# Side-chain edits in a minibinder against a bacterial recombinase family protein

Target sequence: MLKYFIYCRKSTEEEERQILSIEAQLTELREYANREGLLIINEFTESKTAKEPGRPVFNQMVSEIEQGSAQDILAWNPDRLVRNSVDGGKIIYLVATGKIQSLKFPTLSK

Starting binder, 84 residues: GDDDDDERFDRLFLRFMREFFEFMHEFQEIRDRSDDDDDDEEEMRELEEEFEEFFDEEFEEFGGNEEFFRFFRRAFRRFIRRYS

Here is the predicted structure of the unmutated complex.
Amino acid sequence: MLKYFIYCRKSTEEEERQILSIEAQLTELREYANREGLLIINEFTESKTAKEPGRPVFNQMVSEIEQGSAQDILAWNPDRLVRNSVDGGKIIYLVATGKIQSLKFPTLSK
Amino acid sequence: GDDDDDERFDRLFLRFMREFFEFMHEFQEIRDRSDDDDDDEEEMRELEEEFEEFFDEEFEEFGGNEEFFRFFRRAFRRFIRRYS
């Protein structure tokens, strides 16, 4: 059984109507995971209210995937997971080396 | 920095990544529901060809950035091998 991490993100600079709140993302992703039978190992949330530069929660999740704690990520859509080529490159590299086996984004599913 | 170039690259990268993630989803669905090896193998081959054509078109538009496309191609081939 594949082990998934849930990742959610929202900054205060994003338009509320276009971007789900962290709570709404979690609700939707948990319902999707239950419906699809996905095993959720942990949930990672990252908010703009953190004053540190960068994405420490994203980086922690990546580190745990590198260690083998999970091999799969569930996020609402791709732009919740990556917003630039640097972070996107980290994800693609993990796919290329076999550390990530599946990425699921409910907004892309039909 | 070159903020305009970074934003353009990021938008293009994210579009590419979305297309790649859509390919992954469709490929996995074919593999997961397969009851007929010959028809499913043909579907997967066609999907691979469609994505390779997408790579070639975007390579031209993206100015021939070889490292960028090699990077995605490696991820693509690793994913395919896992599901073959």

The binder meets the target with helices 1 and 3. Both lie against the target helix that carries S85, G88, I92 and A96. Helix 1 also reaches P78, the loop at V82 and R83, and the stretch from S102 to L108.

All structures here, and all gains, losses and neutral effects, are computed rather than measured. Each variant is built on the best design so far, called the template, and compared with it. Edits always name binder residues.

## 1. F13V and F79V

Placed in the template, F13V and F79V appear unfavorable to predicted binding. In helix 1, F13 covers target S85 and G88, while F79 in helix 3 only grazes Q101. The variant yields no reliable model of the complex, so its contacts cannot be read. Replacing two rings with small, β-branched valines may weaken the interface or the binder's own fold.

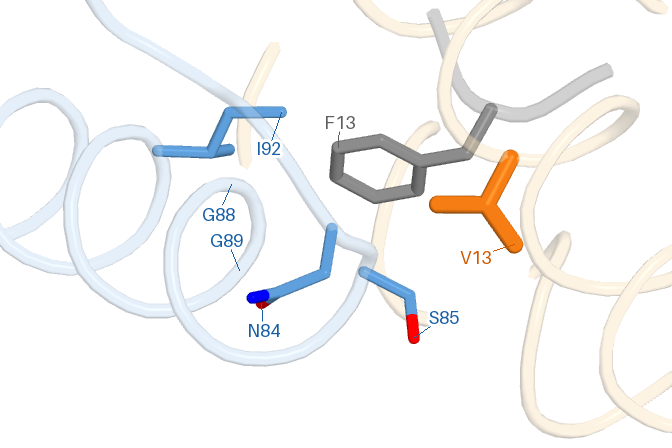
F13V near target S85, G88 and I92, with the old side chain gray, the new one orange and target residues blue. In every panel, a dashed line is a polar contact in that particular model; the text follows the consensus of the predictions, so the two can differ.

## 2. D10E and L14E

With D10E and L14E, predicted affinity goes down. Like D10, E10 hydrogen-bonds to target S85, and it adds a bond to that residue's backbone. L14 rests against target R83, but E14 finds no lasting partner, despite their opposite charges. Lost nonpolar contact is a plausible cost, though the edits are not separated.

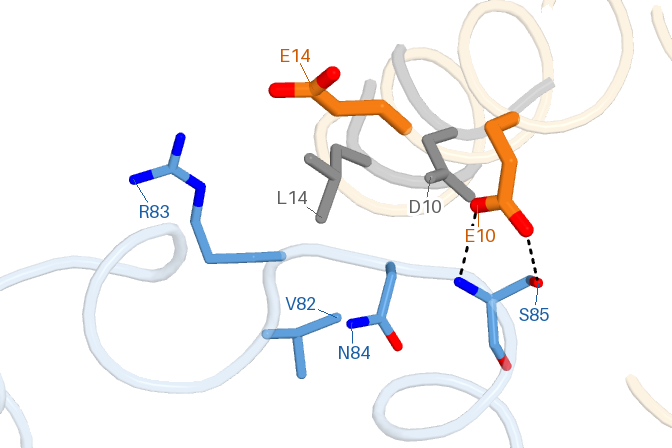
D10E and L14E beside target V82, R83, N84 and S85.

## 3. F71L

The computed reading of F71L is a probable gain in affinity. In helix 3, F71 lies against target G89, I92 and Y93, and leucine keeps I92 and Y93. Binder R74 also gains a hydrogen bond to the backbone of target A96. The smaller side chain may let the helix settle more comfortably. F71L is carried forward.

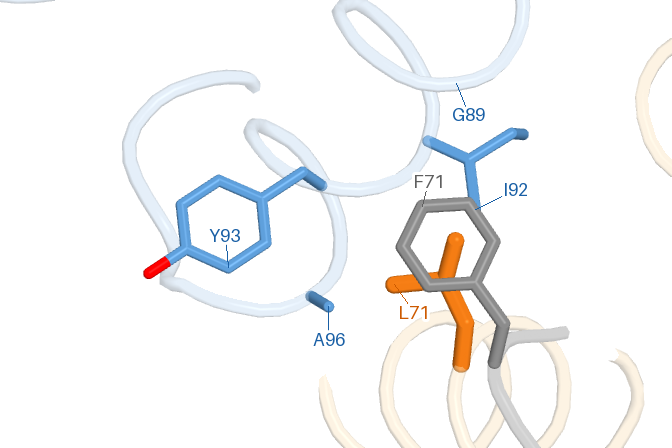
F71L beside target G89, I92, Y93 and A96.

## 4. D32M and L71V

For D32M and L71V, the model expects binding to fall. Methionine removes the salt bridge between binder D32 and target K104. Valine, shorter than leucine, only brushes target I92, Y93 and A96, and the hydrogen bond from binder R74 disappears. Either edit could account for the loss.

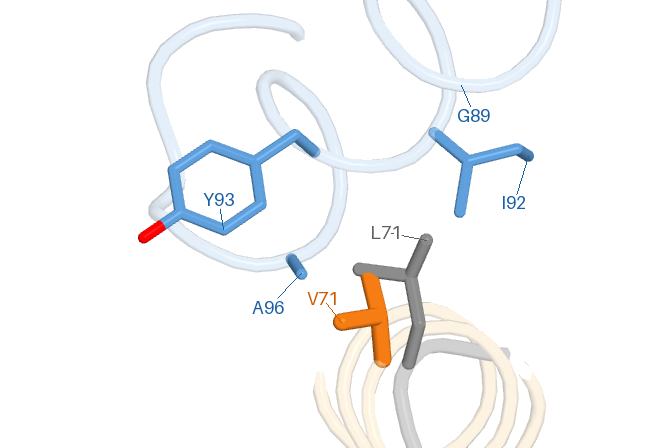
L71V beside target G89, I92, Y93 and A96.

## 5. L14E and H25T

L14E and H25T together make the binder inferior to the template in predicted binding. E14 gives up leucine's contacts with target V82, R83 and N84. Farther along helix 1, T25 still meets target L108 but lacks histidine's hydrogen bonds to S109 and the F105 backbone. Binder E29 gains a bond to the target K110 backbone. Both losing variants with E14 leave the loop uncovered at this position, which casts suspicion on that edit.

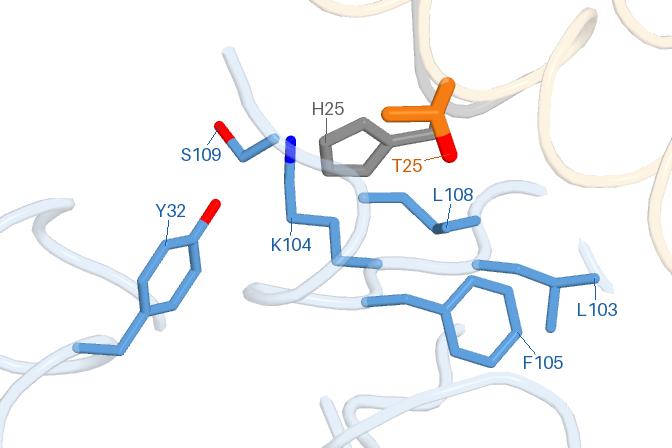
H25T near target K104, F105, L108 and S109.

## 6. F13L and F72L

F13L and F72L seem strongly unfavorable to modelled binding. L13 keeps target S85 but no longer reaches G88. Glycine leaves an exposed patch on a helix, which a broad ring is suited to cover. In helix 3, L72 touches target I92 just as F72 does, so the contacts reveal little about its share of the loss.

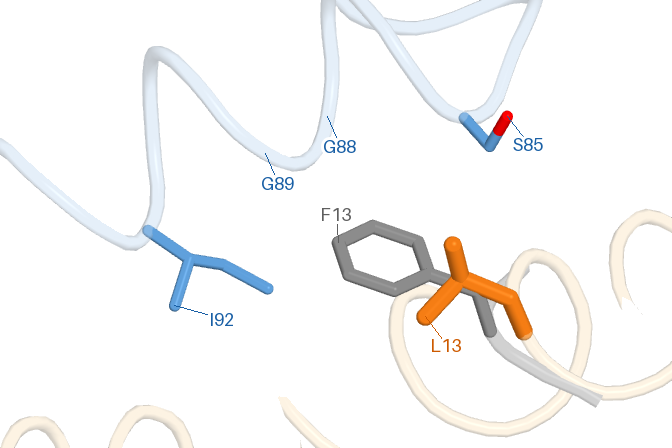
F13L beside target S85, G88, G89 and I92.

## 7. L14N and R74K

With L14N and R74K, computed affinity drops. N14 trades leucine's broad contact with the target loop for a hydrogen bond to the R83 backbone. K74 stays against target A96 but loses arginine's backbone hydrogen bond. The new polar contact apparently does not repay what the pair removes.

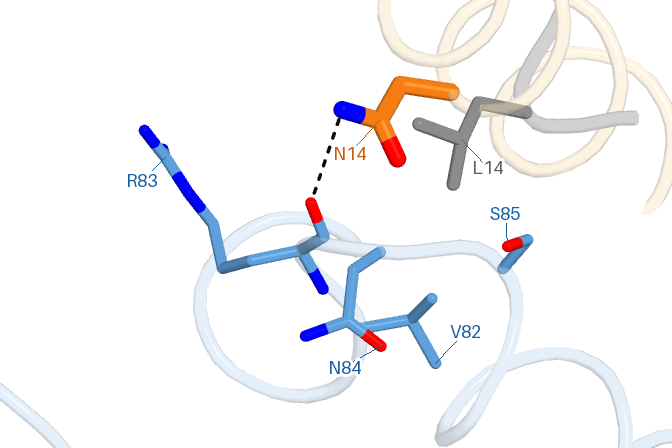
L14N beside target V82, R83, N84 and S85.

## 8. M17S and H25T

For M17S and H25T, the likely result is a gain in predicted affinity. M17 touches target V82 and G88, whereas S17 has no consistent partner, and T25 again retains only L108. Elsewhere, binder D10 and E29 gain hydrogen bonds to the target backbone at S85 and K110. Smaller side chains may allow helix 1 to seat differently, although neither edit can be credited alone. Both enter the template.

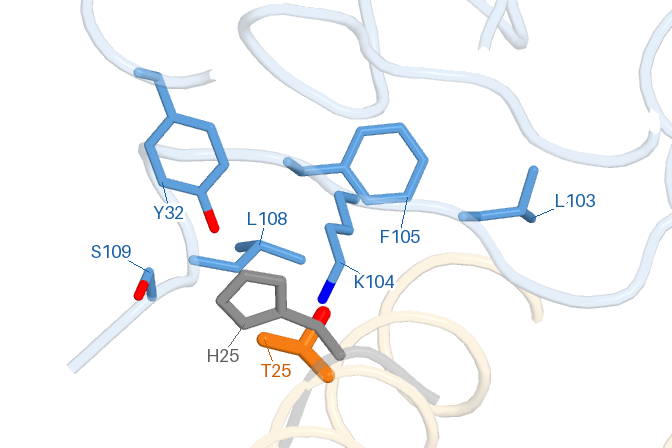
H25T near target L103, F105, L108 and S109.

## 9. R78L and R82I

For R78L and R82I, the model expects binding to rise. Both sit late in helix 3. L78 meets target T97 and G98, where arginine meets A96 and G98, and I82 keeps the contact with Q101. Neither arginine forms a salt bridge with the target, so compact nonpolar residues may cover this uncharged edge at less cost in lost hydration and flexibility. Both edits are kept.

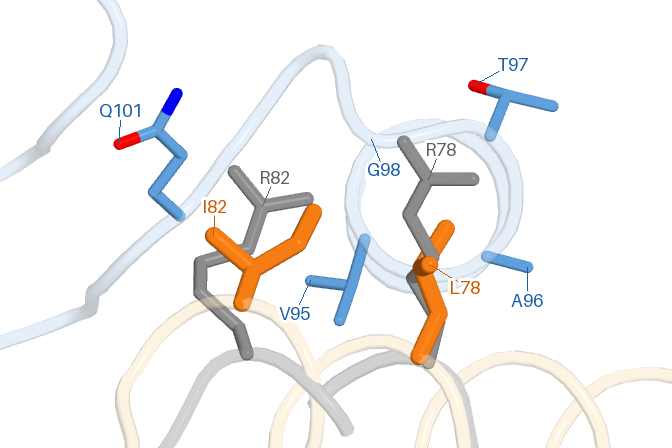
R78L and R82I beside target A96, T97, G98 and Q101.

## 10. L14K and T25H

L14K and T25H leave the binder far inferior to the template in predicted binding. The first puts a positive charge where leucine meets target V82, R83 and N84, and the second restores histidine beside L108. The complex cannot be placed with confidence, so no new contacts can be assigned. Repulsion from R83 is one possible cause.

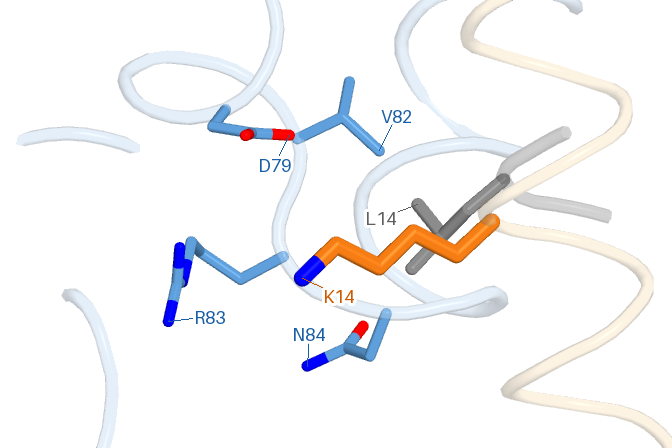
L14K near target D79, V82, R83 and N84.

## 11. R33Y and L71A

In the template, R33Y and L71A appear highly unfavorable to computed binding. Neither residue at position 33 in helix 1 engages the target consistently. A71 loses target Y93 and only skims I92 and A96, making it the likelier cause. Together with the phenylalanine and valine variants, this suggests a best size near leucine, long enough to reach the target helix without crowding it.

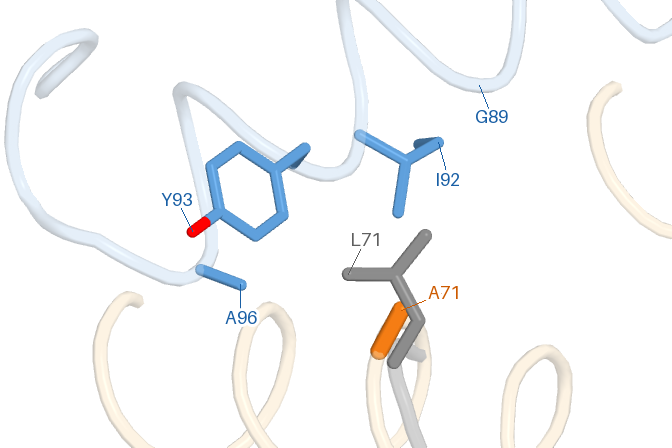
L71A beside target G89, I92, Y93 and A96.

## 12. F13V and T25H

With F13V and T25H, predicted affinity declines. V13 keeps target S85 but loses G88, and binder D10 loses its bond to the S85 backbone. H25 recovers its hydrogen bonds to target S109 and the F105 backbone and also touches K104. Richer contacts at one position thus do not guarantee a better design. Every variant that shrinks F13 fares worse, although each carries a second edit.

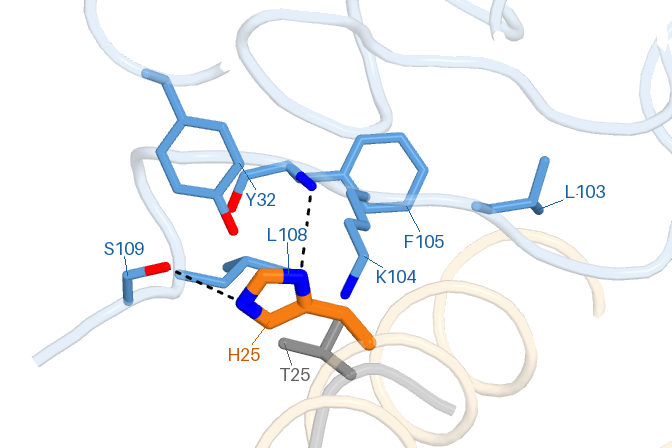
T25H near target K104, F105, L108 and S109.

## 13. F72L

The modelled effect of F72L is a large loss in affinity. F72 touches only target I92, yet with leucine here no dependable binding arrangement emerges. This edit is sufficient by itself and may explain much of the loss in variant 6. The ring may also brace the binder's helices, which target contacts would not show.

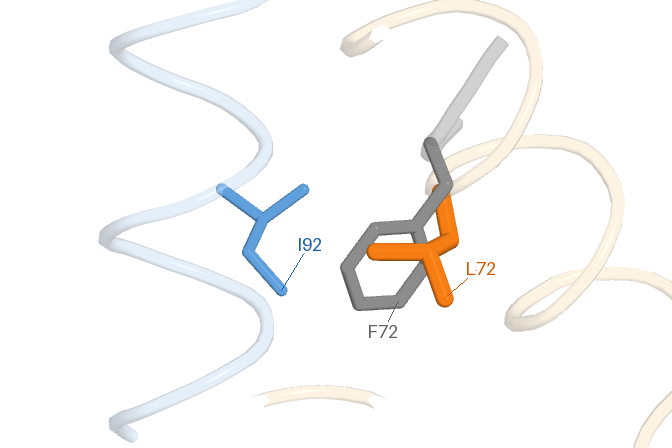
F72L beside target I92.

## 14. L14K

For L14K, the model expects binding to fall sharply. Leucine spans target V82, R83 and N84, whereas lysine makes only glancing contact with R83. Like charges may contribute, but the variants with glutamate and asparagine also lose. The simplest common explanation is that this loop favors a nonpolar partner.

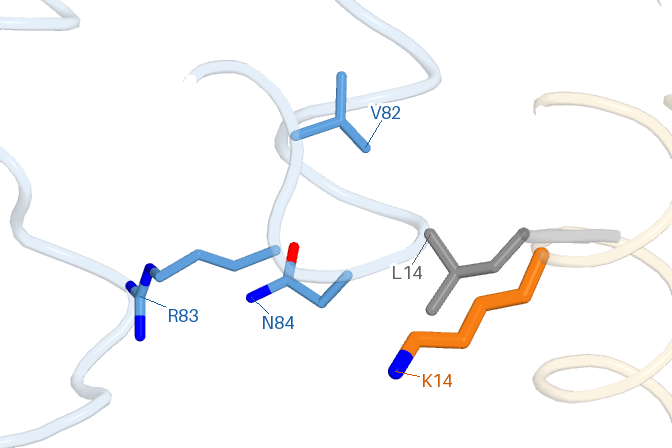
L14K beside target V82, R83 and N84.

## 15. S17F

S17F makes the binder much inferior to the template in predicted binding. Unlike serine, F17 reaches target P78, V82, G88, I91 and I92. However, binder F21 loses P78 and V82, and binder M24 loses L103. The new ring seems to compete with F21 for the same surface, consistent with the earlier gain when M17 shrinks alongside H25T.

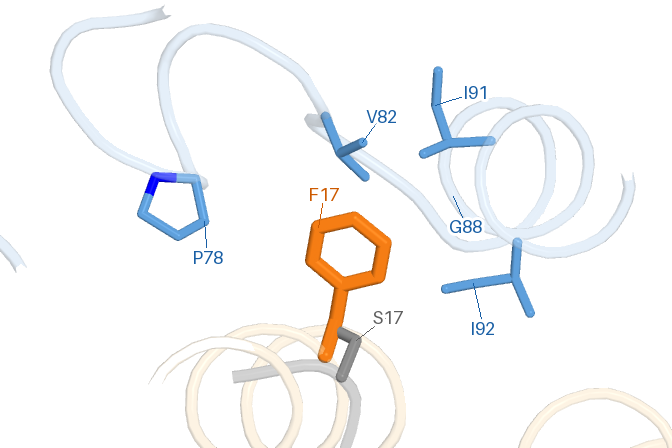
S17F among target P78, V82, G88, I91 and I92.

## 16. F72V and R74L

F72V and R74L appear very unfavorable to predicted binding. In the template, F72 rests on target I92, while R74 only brushes A96 and T97. The variant gives no trustworthy complex to inspect. Since F72L alone is so costly, removal of the ring is the likelier cause, though R74L may contribute.

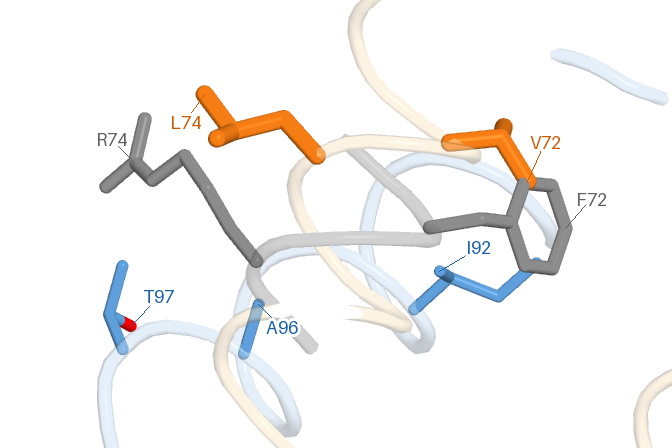
F72V and R74L near target I92, A96 and T97.

## What this target favors

The best design is variant 9, which carries M17S, H25T, F71L, R78L and R82I. It is predicted to bind far better than the starting binder, and its interface is modelled with confidence.

Final sequence: GDDDDDERFDRLFLRFSREFFEFMTEFQEIRDRSDDDDDDEEEMRELEEEFEEFFDEEFEEFGGNEEFFRLFRRAFRLFIRIYS

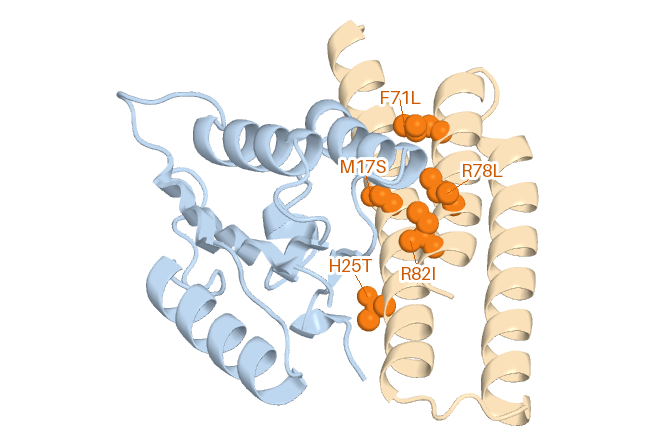
The final complex, with the target pale blue, the binder pale orange and side chains that differ from the start as orange spheres.

The predictions favor a nonpolar center around target I92, formed by binder F20, F21, L71 and F72. Position 72 prefers phenylalanine and position 71 prefers leucine. F20 and F21 are never edited, so their role rests on contacts alone. Nearby, the predictions favor leucine at 14 against the V82 to N84 loop and, on evidence from paired edits, a ring at 13 over target S85 and G88.

Small residues at 17 and 25 are favored as a pair, as are aliphatic residues at 78 and 82. Polar contacts border the center, with binder D10 bonding to target S85, Q28 to the L103 backbone, E29 to S109 and the K110 backbone, and D32 forming a salt bridge with K104.

The predictions argue against charged or polar residues at 14, a bulky ring at 17, anything shorter than leucine at 71, and loss of the rings at 13 and 72.